Side-chain recognition between a minibinder and ribosomal protein uL22

The target is large ribosomal subunit protein uL22 from the Microgenomates group: MTINMEAVSQIKYLRISPKKIKQLGRLTVGLSPQNALDRLEHLSGKAPKLLSKAISSAKSNAVNNLKLNLQNLVIRQVSIGKGPFFKRWQPVSRGMAHSIKKRTAHITIKVGEKEIKAPEKKEPEKISAKGKPPMLSGKKEAK

The starting binder has 63 residues: PDEKIIRLYRLIYYLAENRDYQDDSEEYDRKMDEAINLIQEFQAEGVDSEFFEYLLKILFKLI

This is the structural model for those sequences.
């Protein structure tokens, strides 16, 4: 694994709650960009839309600039960083200005090709491991 | 293994039942983070079950 090509997309200075966009972004790690976009499409609010924009940009960068295989793309990392506060000044009266701090966030998305496992396979289990029914659950409760 | 998927299911059940408290409860926040961590563990392990995909879809809607 000498070369790990990754397409990166970054959107900075977003005025959005870092918590929600971080939670959504973390869920997209491991998904293909298109799968993630499909899941985000049905969600309302600014965070899903911004995350979708960043993912779409990283996907396009991977395909168009790095010539990566669209069929093998996965989201490798979604990082949410705190950006600087922007101070906003609101006139209130009589030449007074009210200082308001606005939070910002930065979204960084890294998309790369999934690692190709050597196919030394004995591959008899294309069927056997396809997701057990939830009946295995129910044995142990959360503690 | 079985304990992790059971825990994920129970976390999602709690989150769905208590969605109205998502901005007001540190317990809710901790359970959401745990659910997301479990999702990431399952994805790193390459889990590809219909049940896991179903749980992931639900969790996307809860956020």
């Amino acid at each position: 694994m000498t070369i790990n090509m990754e397409a990166v997309s970054q959107i900075k200075y977003l005025r959005i709650s870092p918590k929600k966009i971080k939670q959504l972004g973390r869920l997209t790690v491991g998904l293909s960009p298109q799968n993630a976009l499909d899941r985000l499409e049905h969600l309302s609010g600014k965070a899903p839309k911004l995350l979708s924009k960043a993912i779409s940009s990283a996907k396009s960068n991977a395909v168009n600039n790095l010539k990566l295989n669209l069929q093998n793309l996965v989201i490798r990392q979604v990082s949410i960083g705190k950006g600087p506060f922007f101070k906003r000044w609101q006139p209130v009266s009589r030449g007074m200005a009210h200082s308001i701090k606005k939070r910002t966030a930065h979204i960084t998305i890294k998309v790369g090709e999934k690692e190709i496992k050597a196919p030394e396979k004995k591959e008899p289990e294309k069927i056997s491991a396809k997701g057990k029914p939830p009946m295995l659950s129910g044995k142990k409760e959360a503690k | 293994p079985d304990e992790k998927i059971i825990r994920l299911y129970r976390l999602i059940y709690y989150l769905a039942e208590n969605r109205d408290y998502q901005d007001d409860s540190e317990e809710y926040d901790r359970k959401m983070d745990e659910a997301i961590n479990l999702i990431q563990e399952f994805q790193a392990e390459g889990v590809d079950s219909e049940f896991f995909e179903y749980l992931l879809k639900i969790l996307f809607k809860l956020i």

The target site combines basic residues (K19, K20, R26, R39) with a largely nonpolar patch (L24, L27, T28, L40, L43) beside Q23 and the loop V29–G30–L31. On binder helix 2, D29 and D33 form salt bridges to target K19 and R26, while I36 and I39 rest on target L27. On helix 3, E53 pairs with target R39 and F60 spans the patch, with the terminal I63 nearby.

All structures and binding effects here are computed, and none is measured. Each mutant is made from and compared with the baseline, the best design so far.

The mutant with R10N and I63V is predicted to bind about as well as the baseline, which stands. Binder position 10 has no lasting target contact in either form. V63 gives up isoleucine's contact with target L27 and its backbone hydrogen bond to K20, but still touches Q23 and L24, which may be enough.

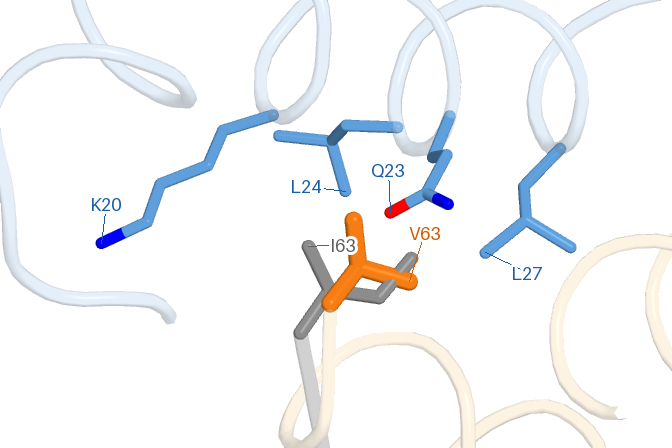
I63V beside target K20, Q23, L24 and L27, with the old side chain gray, the new one orange and target residues blue. Throughout, dashed lines are the polar contacts of just the one model drawn; a bond that most other predictions lack is treated as absent in the text.

With E53D, L59Y and K61R, computed binding goes down sharply, and no reliable binding arrangement emerges. Aspartate may reach target R39 less easily than glutamate, and tyrosine may crowd target L27, where leucine sat. Binder K61 only grazes the target in the baseline.

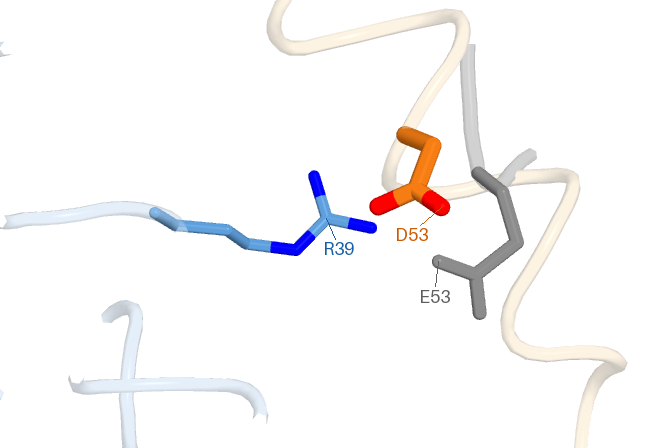
E53D overlaid on the baseline complex, near target R39.

Combining Q40W, E53Q and I63Q is expected to reduce affinity greatly. The binder's placement becomes uncertain, so no new contacts can be assigned. The edits add bulk near target R26, remove the charge facing target R39 and put a polar amide beside target L24 and L27.

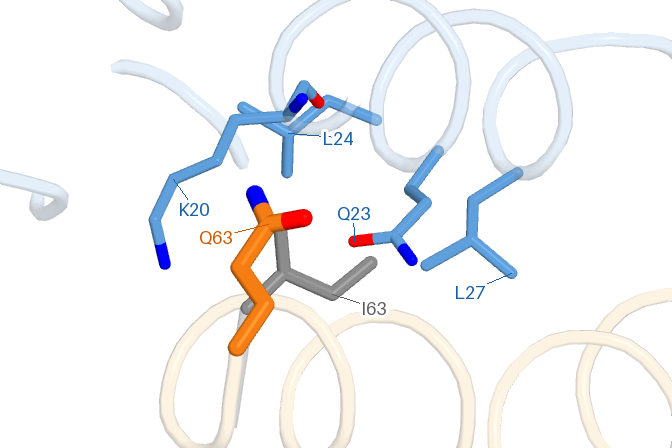
I63Q overlaid on the baseline complex, with target K20, Q23, L24 and L27.

The pair Q40L and Q43T is predicted to bind much worse, with no dependable complex. Both binder glutamines only brush the target, Q40 at R26 and Q43 at L27 and the following loop. Such light contacts do not explain the loss.

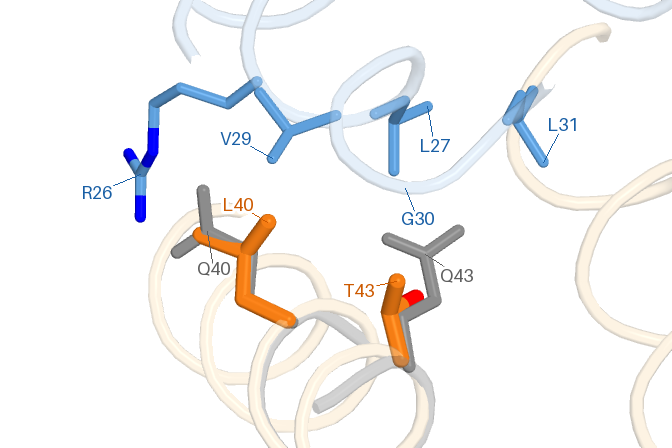
Q43T and Q40L overlaid on the baseline complex, near target R26, L27, V29, G30 and L31.

Computed binding goes down with D48P and L59V, and the docking is again unreliable. Binder D48 lies in a loop without steady target contact, where proline could restrict the backbone. Valine shortens the side chain facing target L27, but the two effects cannot be separated.

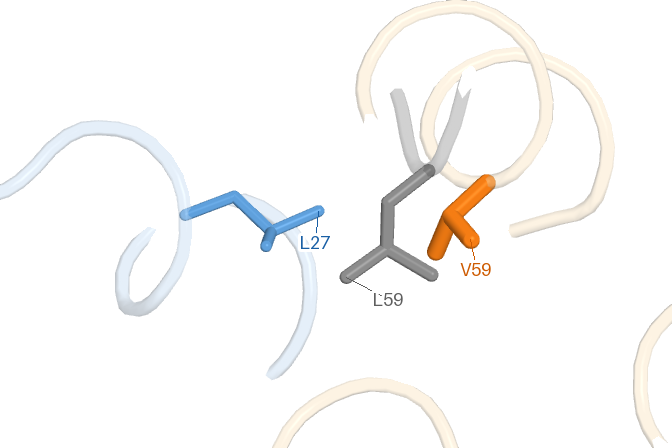
L59V beside target L27.

Q43N with E53Q is expected to enhance affinity greatly, and this mutant becomes the baseline. The binder shifts, and N43 hydrogen-bonds to the backbone of target L27 and V29 while lying against G30 and L31. Q53 replaces the salt bridge to target R39 with a hydrogen bond. The shorter amide at 43 plausibly suits the exposed backbone, although neither edit is tested alone.

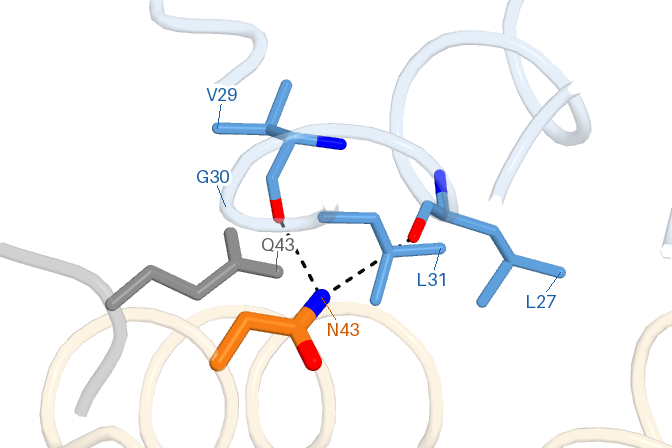
Q43N with target L27, V29, G30 and L31.

The mutant carrying E3D, N43A and Q53E is predicted to bind far worse and cannot be placed with confidence. Binder position 3 has no regular contact, and E53 merely restores the starting residue. Suspicion therefore falls on alanine, whose side chain cannot hydrogen-bond to the target backbone.

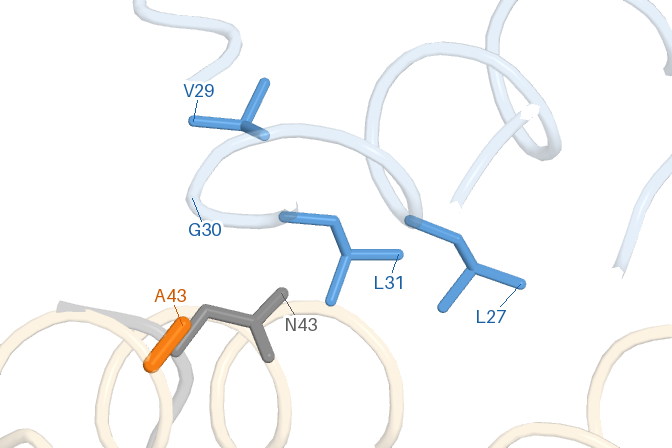
N43A overlaid on the baseline complex, facing target L27, V29, G30 and L31.

For D33N with N43F, computed binding falls steeply. Binder N33 holds target R26 through a hydrogen bond in place of a salt bridge. F43 leans on target L31 but loses the bonds to the backbone of L27 and V29. Binder Q40 picks up a bond to the V29 backbone, apparently too little to compensate.

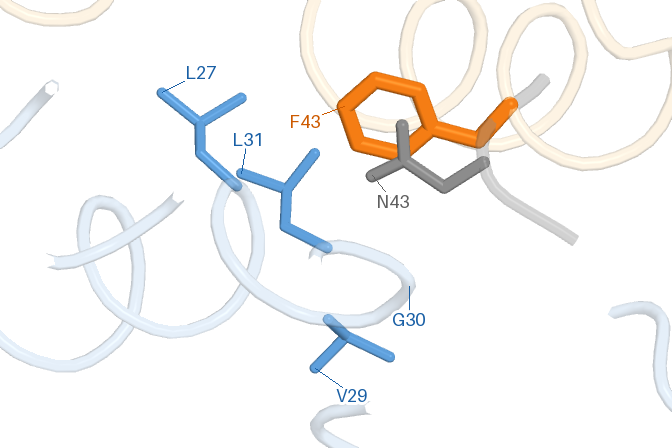
N43F with target L27, V29, G30 and L31.

D23Y and F60W together are expected to reduce affinity severely, and the complex is poorly defined. In the baseline, binder D23 forms a salt bridge with target K19, which tyrosine cannot do. F60 nestles among target L24, L27, T28, L31, R39, L40 and L43, a space that may not admit the larger indole.

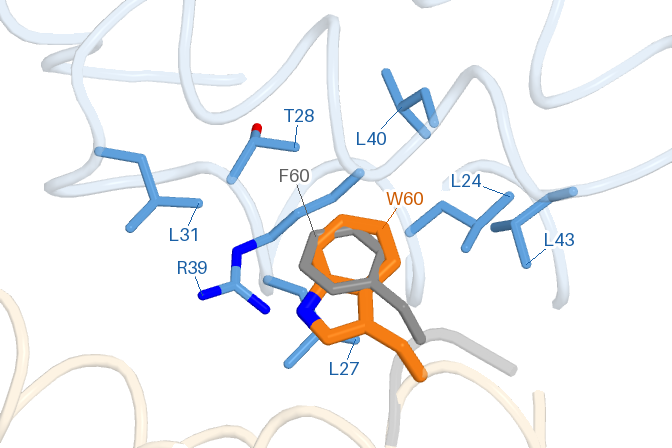
F60W among target L24, L27, T28, L31, R39, L40 and L43.

D29E, N43Y and L59V leave predicted binding essentially unchanged, and the baseline stays. In a shifted arrangement, binder E29 keeps the salt bridge to target K19, while D23 loses its own. V59 still reaches target L27. Y43 touches target L31 and hydrogen-bonds to the L27 backbone, and binder Q40 bonds to that of V29. Unlike phenylalanine, tyrosine has a hydroxyl to offer, which may let it stand in for asparagine.

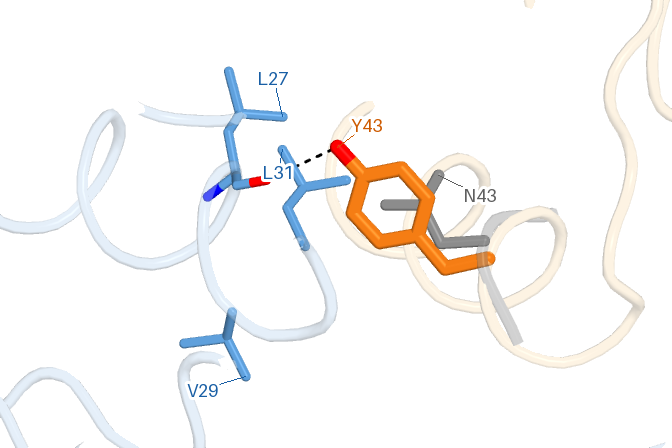
N43Y near target L27, V29 and L31, with the baseline binder overlaid on the new complex.

The combination of D23T, I36Y and L59A is predicted to bind much worse, with no trustworthy docking. Besides removing a charge facing target K19, it disturbs target L27 from two sides. Tyrosine may be too large where binder I36 fits against target Q23, R26 and L27, and alanine may leave a gap at 59.

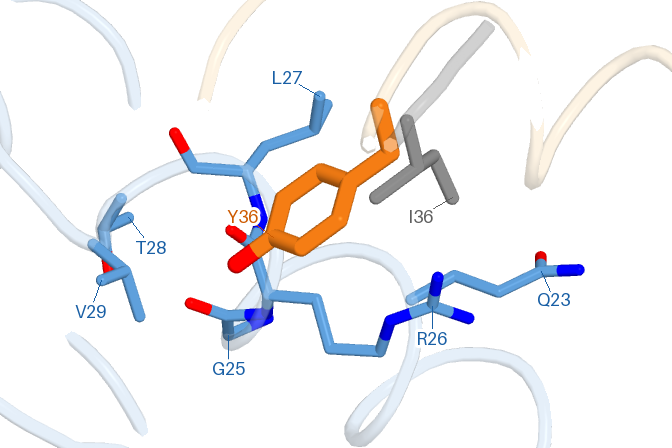
I36Y overlaid on the baseline complex, with target Q23, R26, L27 and their neighbors.

Computed binding drops heavily with D29E, N37W and I39E, and the binder finds no convincing position. D29E has already been tolerated, which points toward the other edits. Tryptophan replaces the amide that bonds to target R26, and glutamate brings a charge to the nonpolar surface of target L27.

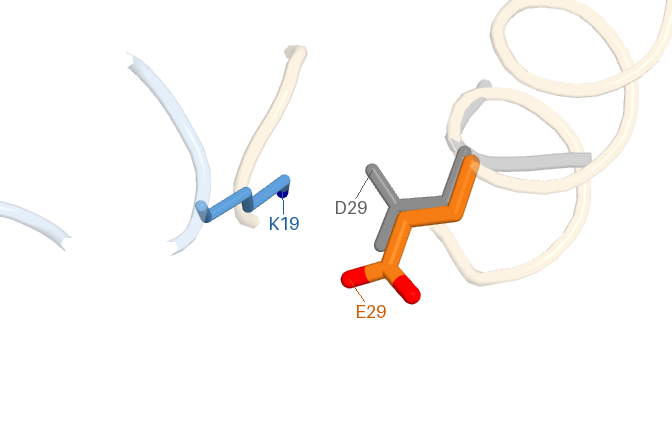
D29E overlaid on the baseline complex, near target K19.

A mutant with N43V, Q53Y and I63H is expected to have far lower affinity, and its contacts are unresolved. Valine offers no side-chain hydrogen bond to the target backbone. Tyrosine replaces the amide partner of target R39, and histidine sets a polar ring beside target L24 and L27. Any of these could contribute.

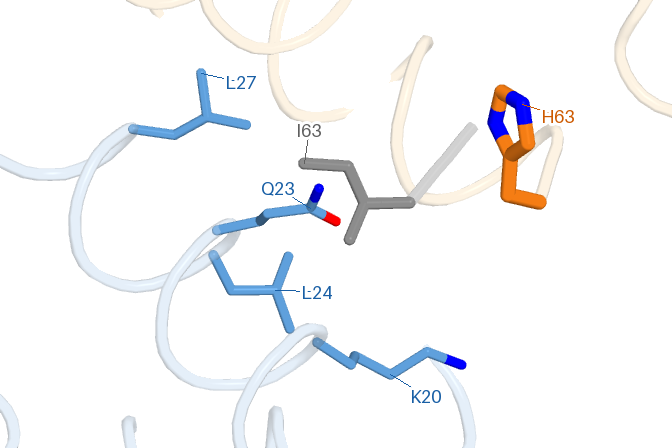
I63H overlaid on the baseline complex, with target K20, Q23, L24 and L27.

With D2M, D23Y and I39Y, the binder is predicted to bind worse. Neither M2 nor Y23 holds a target contact, so D23's bridge to target K19 is gone. Y39 only skims target L27, and binder N43 loses its bond to the L27 backbone and its packing on G30 and L31, perhaps displaced by the ring. New contacts from binder M32 and D33 to target Q23, and from L56 to target L27, do not appear to offset this.

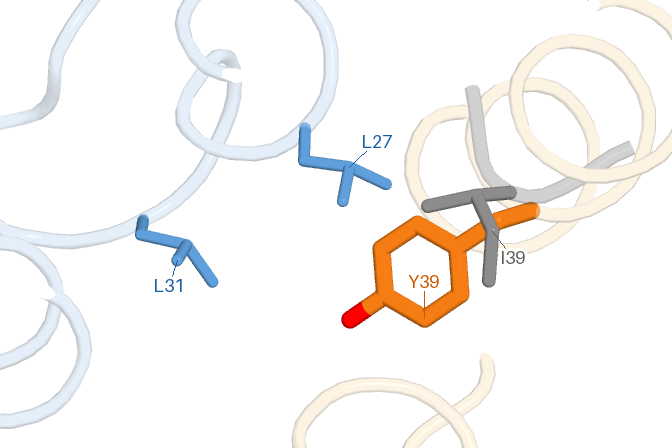
I39Y near target L27 and L31, with the baseline binder overlaid on the new complex.

L56Y with I63Y sends computed binding far down. Binder Y56 hydrogen-bonds to the backbone of target L27 and Y63 to that of K20, and D29 gains a bond to target Q23. However, the binder moves: position 56 leaves target R39, and 63 leaves target Q23 and L27. Binder I39 and N43 lose their holds on L27, and D23 its salt bridge. The rings seem to gain hydrogen bonds at the expense of the overall fit.

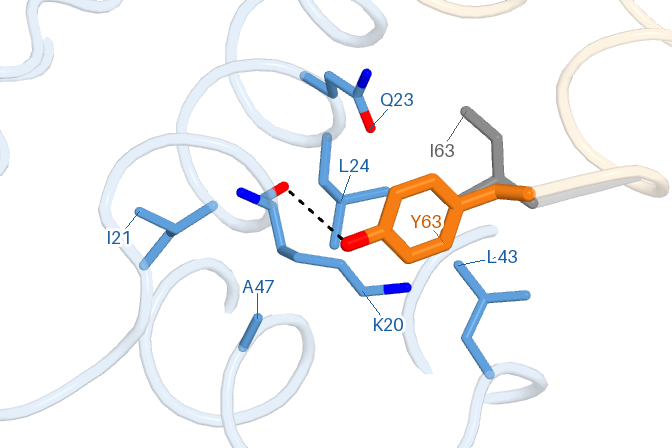
I63Y near target K20, Q23, L24 and L43, with the baseline binder overlaid on the new complex.

N37Q and Q40Y are expected to reduce affinity markedly, leaving the binding geometry in doubt. Both original residues engage target R26, N37 by a hydrogen bond and Q40 by packing and a bond to its backbone. A longer amide and a rigid ring may fit poorly around this arginine.

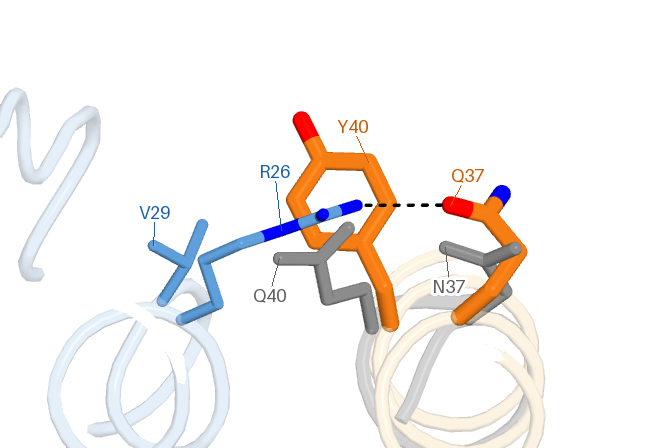
Q40Y and N37Q near target R26 and V29.

The mutant with D23P, Q40M and L56S is predicted to bind better and becomes the baseline. Binder P23 gives up the bridge to target K19. M40 loses the backbone bond but still lies along target R26, whose aliphatic stem should suit a flexible nonpolar chain. S56 trades packing on target L31 and R39 for a hydrogen bond to R39. Binder K57 now meets that arginine too, while F60 slips off target L24. The gain belongs to the set as a whole.

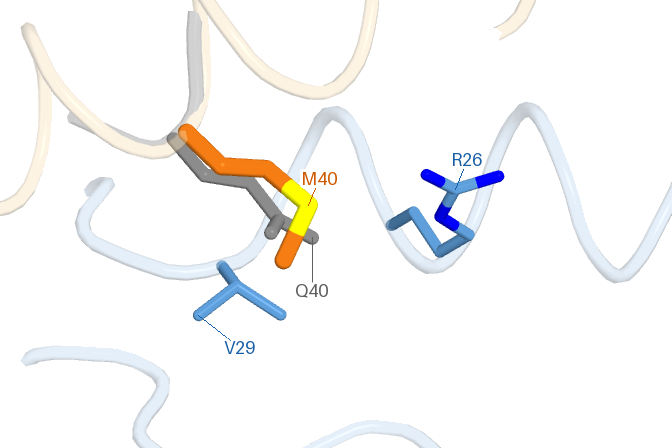
Q40M near target R26 and V29.

Computed binding goes down greatly with I36L and I63M, and no reliable complex remains. Both binder isoleucines touch target Q23 and L27. Their replacements are also hydrophobic, so shape, particularly the loss of branching near the backbone, is a likelier cause than polarity.

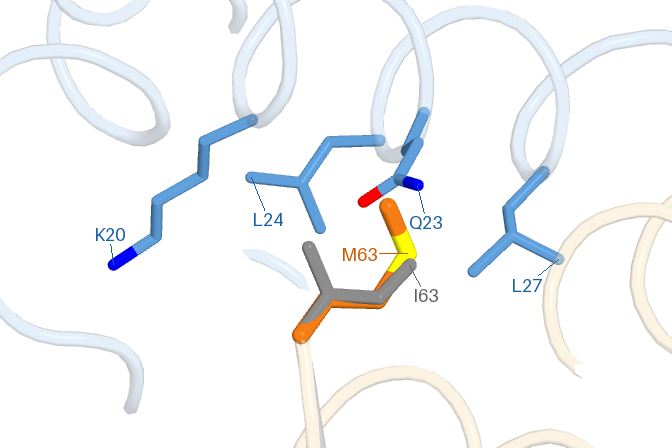
I63M overlaid on the baseline complex, with target K20, Q23, L24 and L27.

S56L, F60M and I63Q together are predicted to bind far worse, without a credible placement. L56 gives up the hydrogen bond to target R39, but earlier baselines accommodate it. The more probable causes are the loss of the ring over the target's leucine patch and a polar residue at binder position 63.

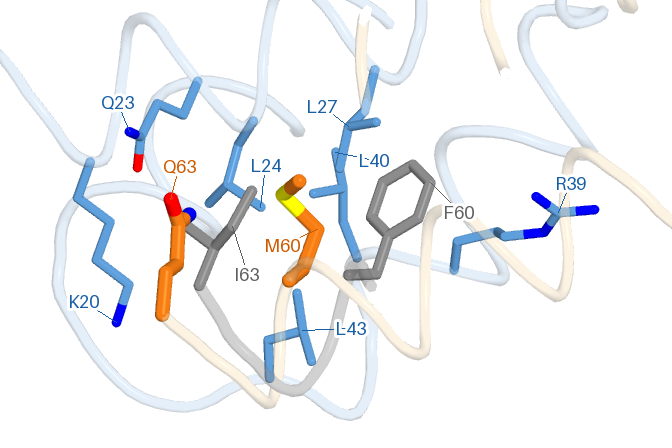
F60M and I63Q overlaid on the baseline complex, with target K20, Q23, L24, L27, R39, L40 and L43.

The best design carries D23P, Q40M, Q43N, E53Q and L56S. It has a confidently modelled interface and is predicted to bind far better than the start: PDEKIIRLYRLIYYLAENRDYQPDSEEYDRKMDEAINLIMEFNAEGVDSEFFQYLSKILFKLI

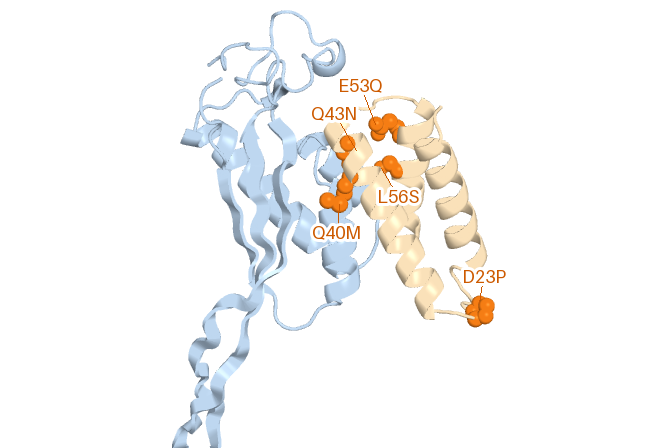
The final complex, with the target pale blue, the binder pale orange and the side chains that differ from the start as orange spheres.

The predictions favor a closely fitted nonpolar core around target L27, made of binder I36, I39, L59, F60 and I63, with F60 covering the neighboring leucines. Valine is tolerated at 63 and, in one combination, at 59. At binder position 43 they favor a side chain that hydrogen-bonds to the target backbone around L27 and V29, with asparagine in the best design and tyrosine a possible alternative.

Around this core, the favored binder offers acidic D29 and D33 to target K19 and R26, with N37 and M40 also attending R26. Neutral polar Q53 and S56 serve target R39, so a basic residue does not always need an acidic partner. The predictions argue against larger rings or polar groups in the core, reshaping its isoleucines to leucine or methionine, and purely nonpolar side chains at 43. Because the edits come in groups, these preferences are inferences about individual positions.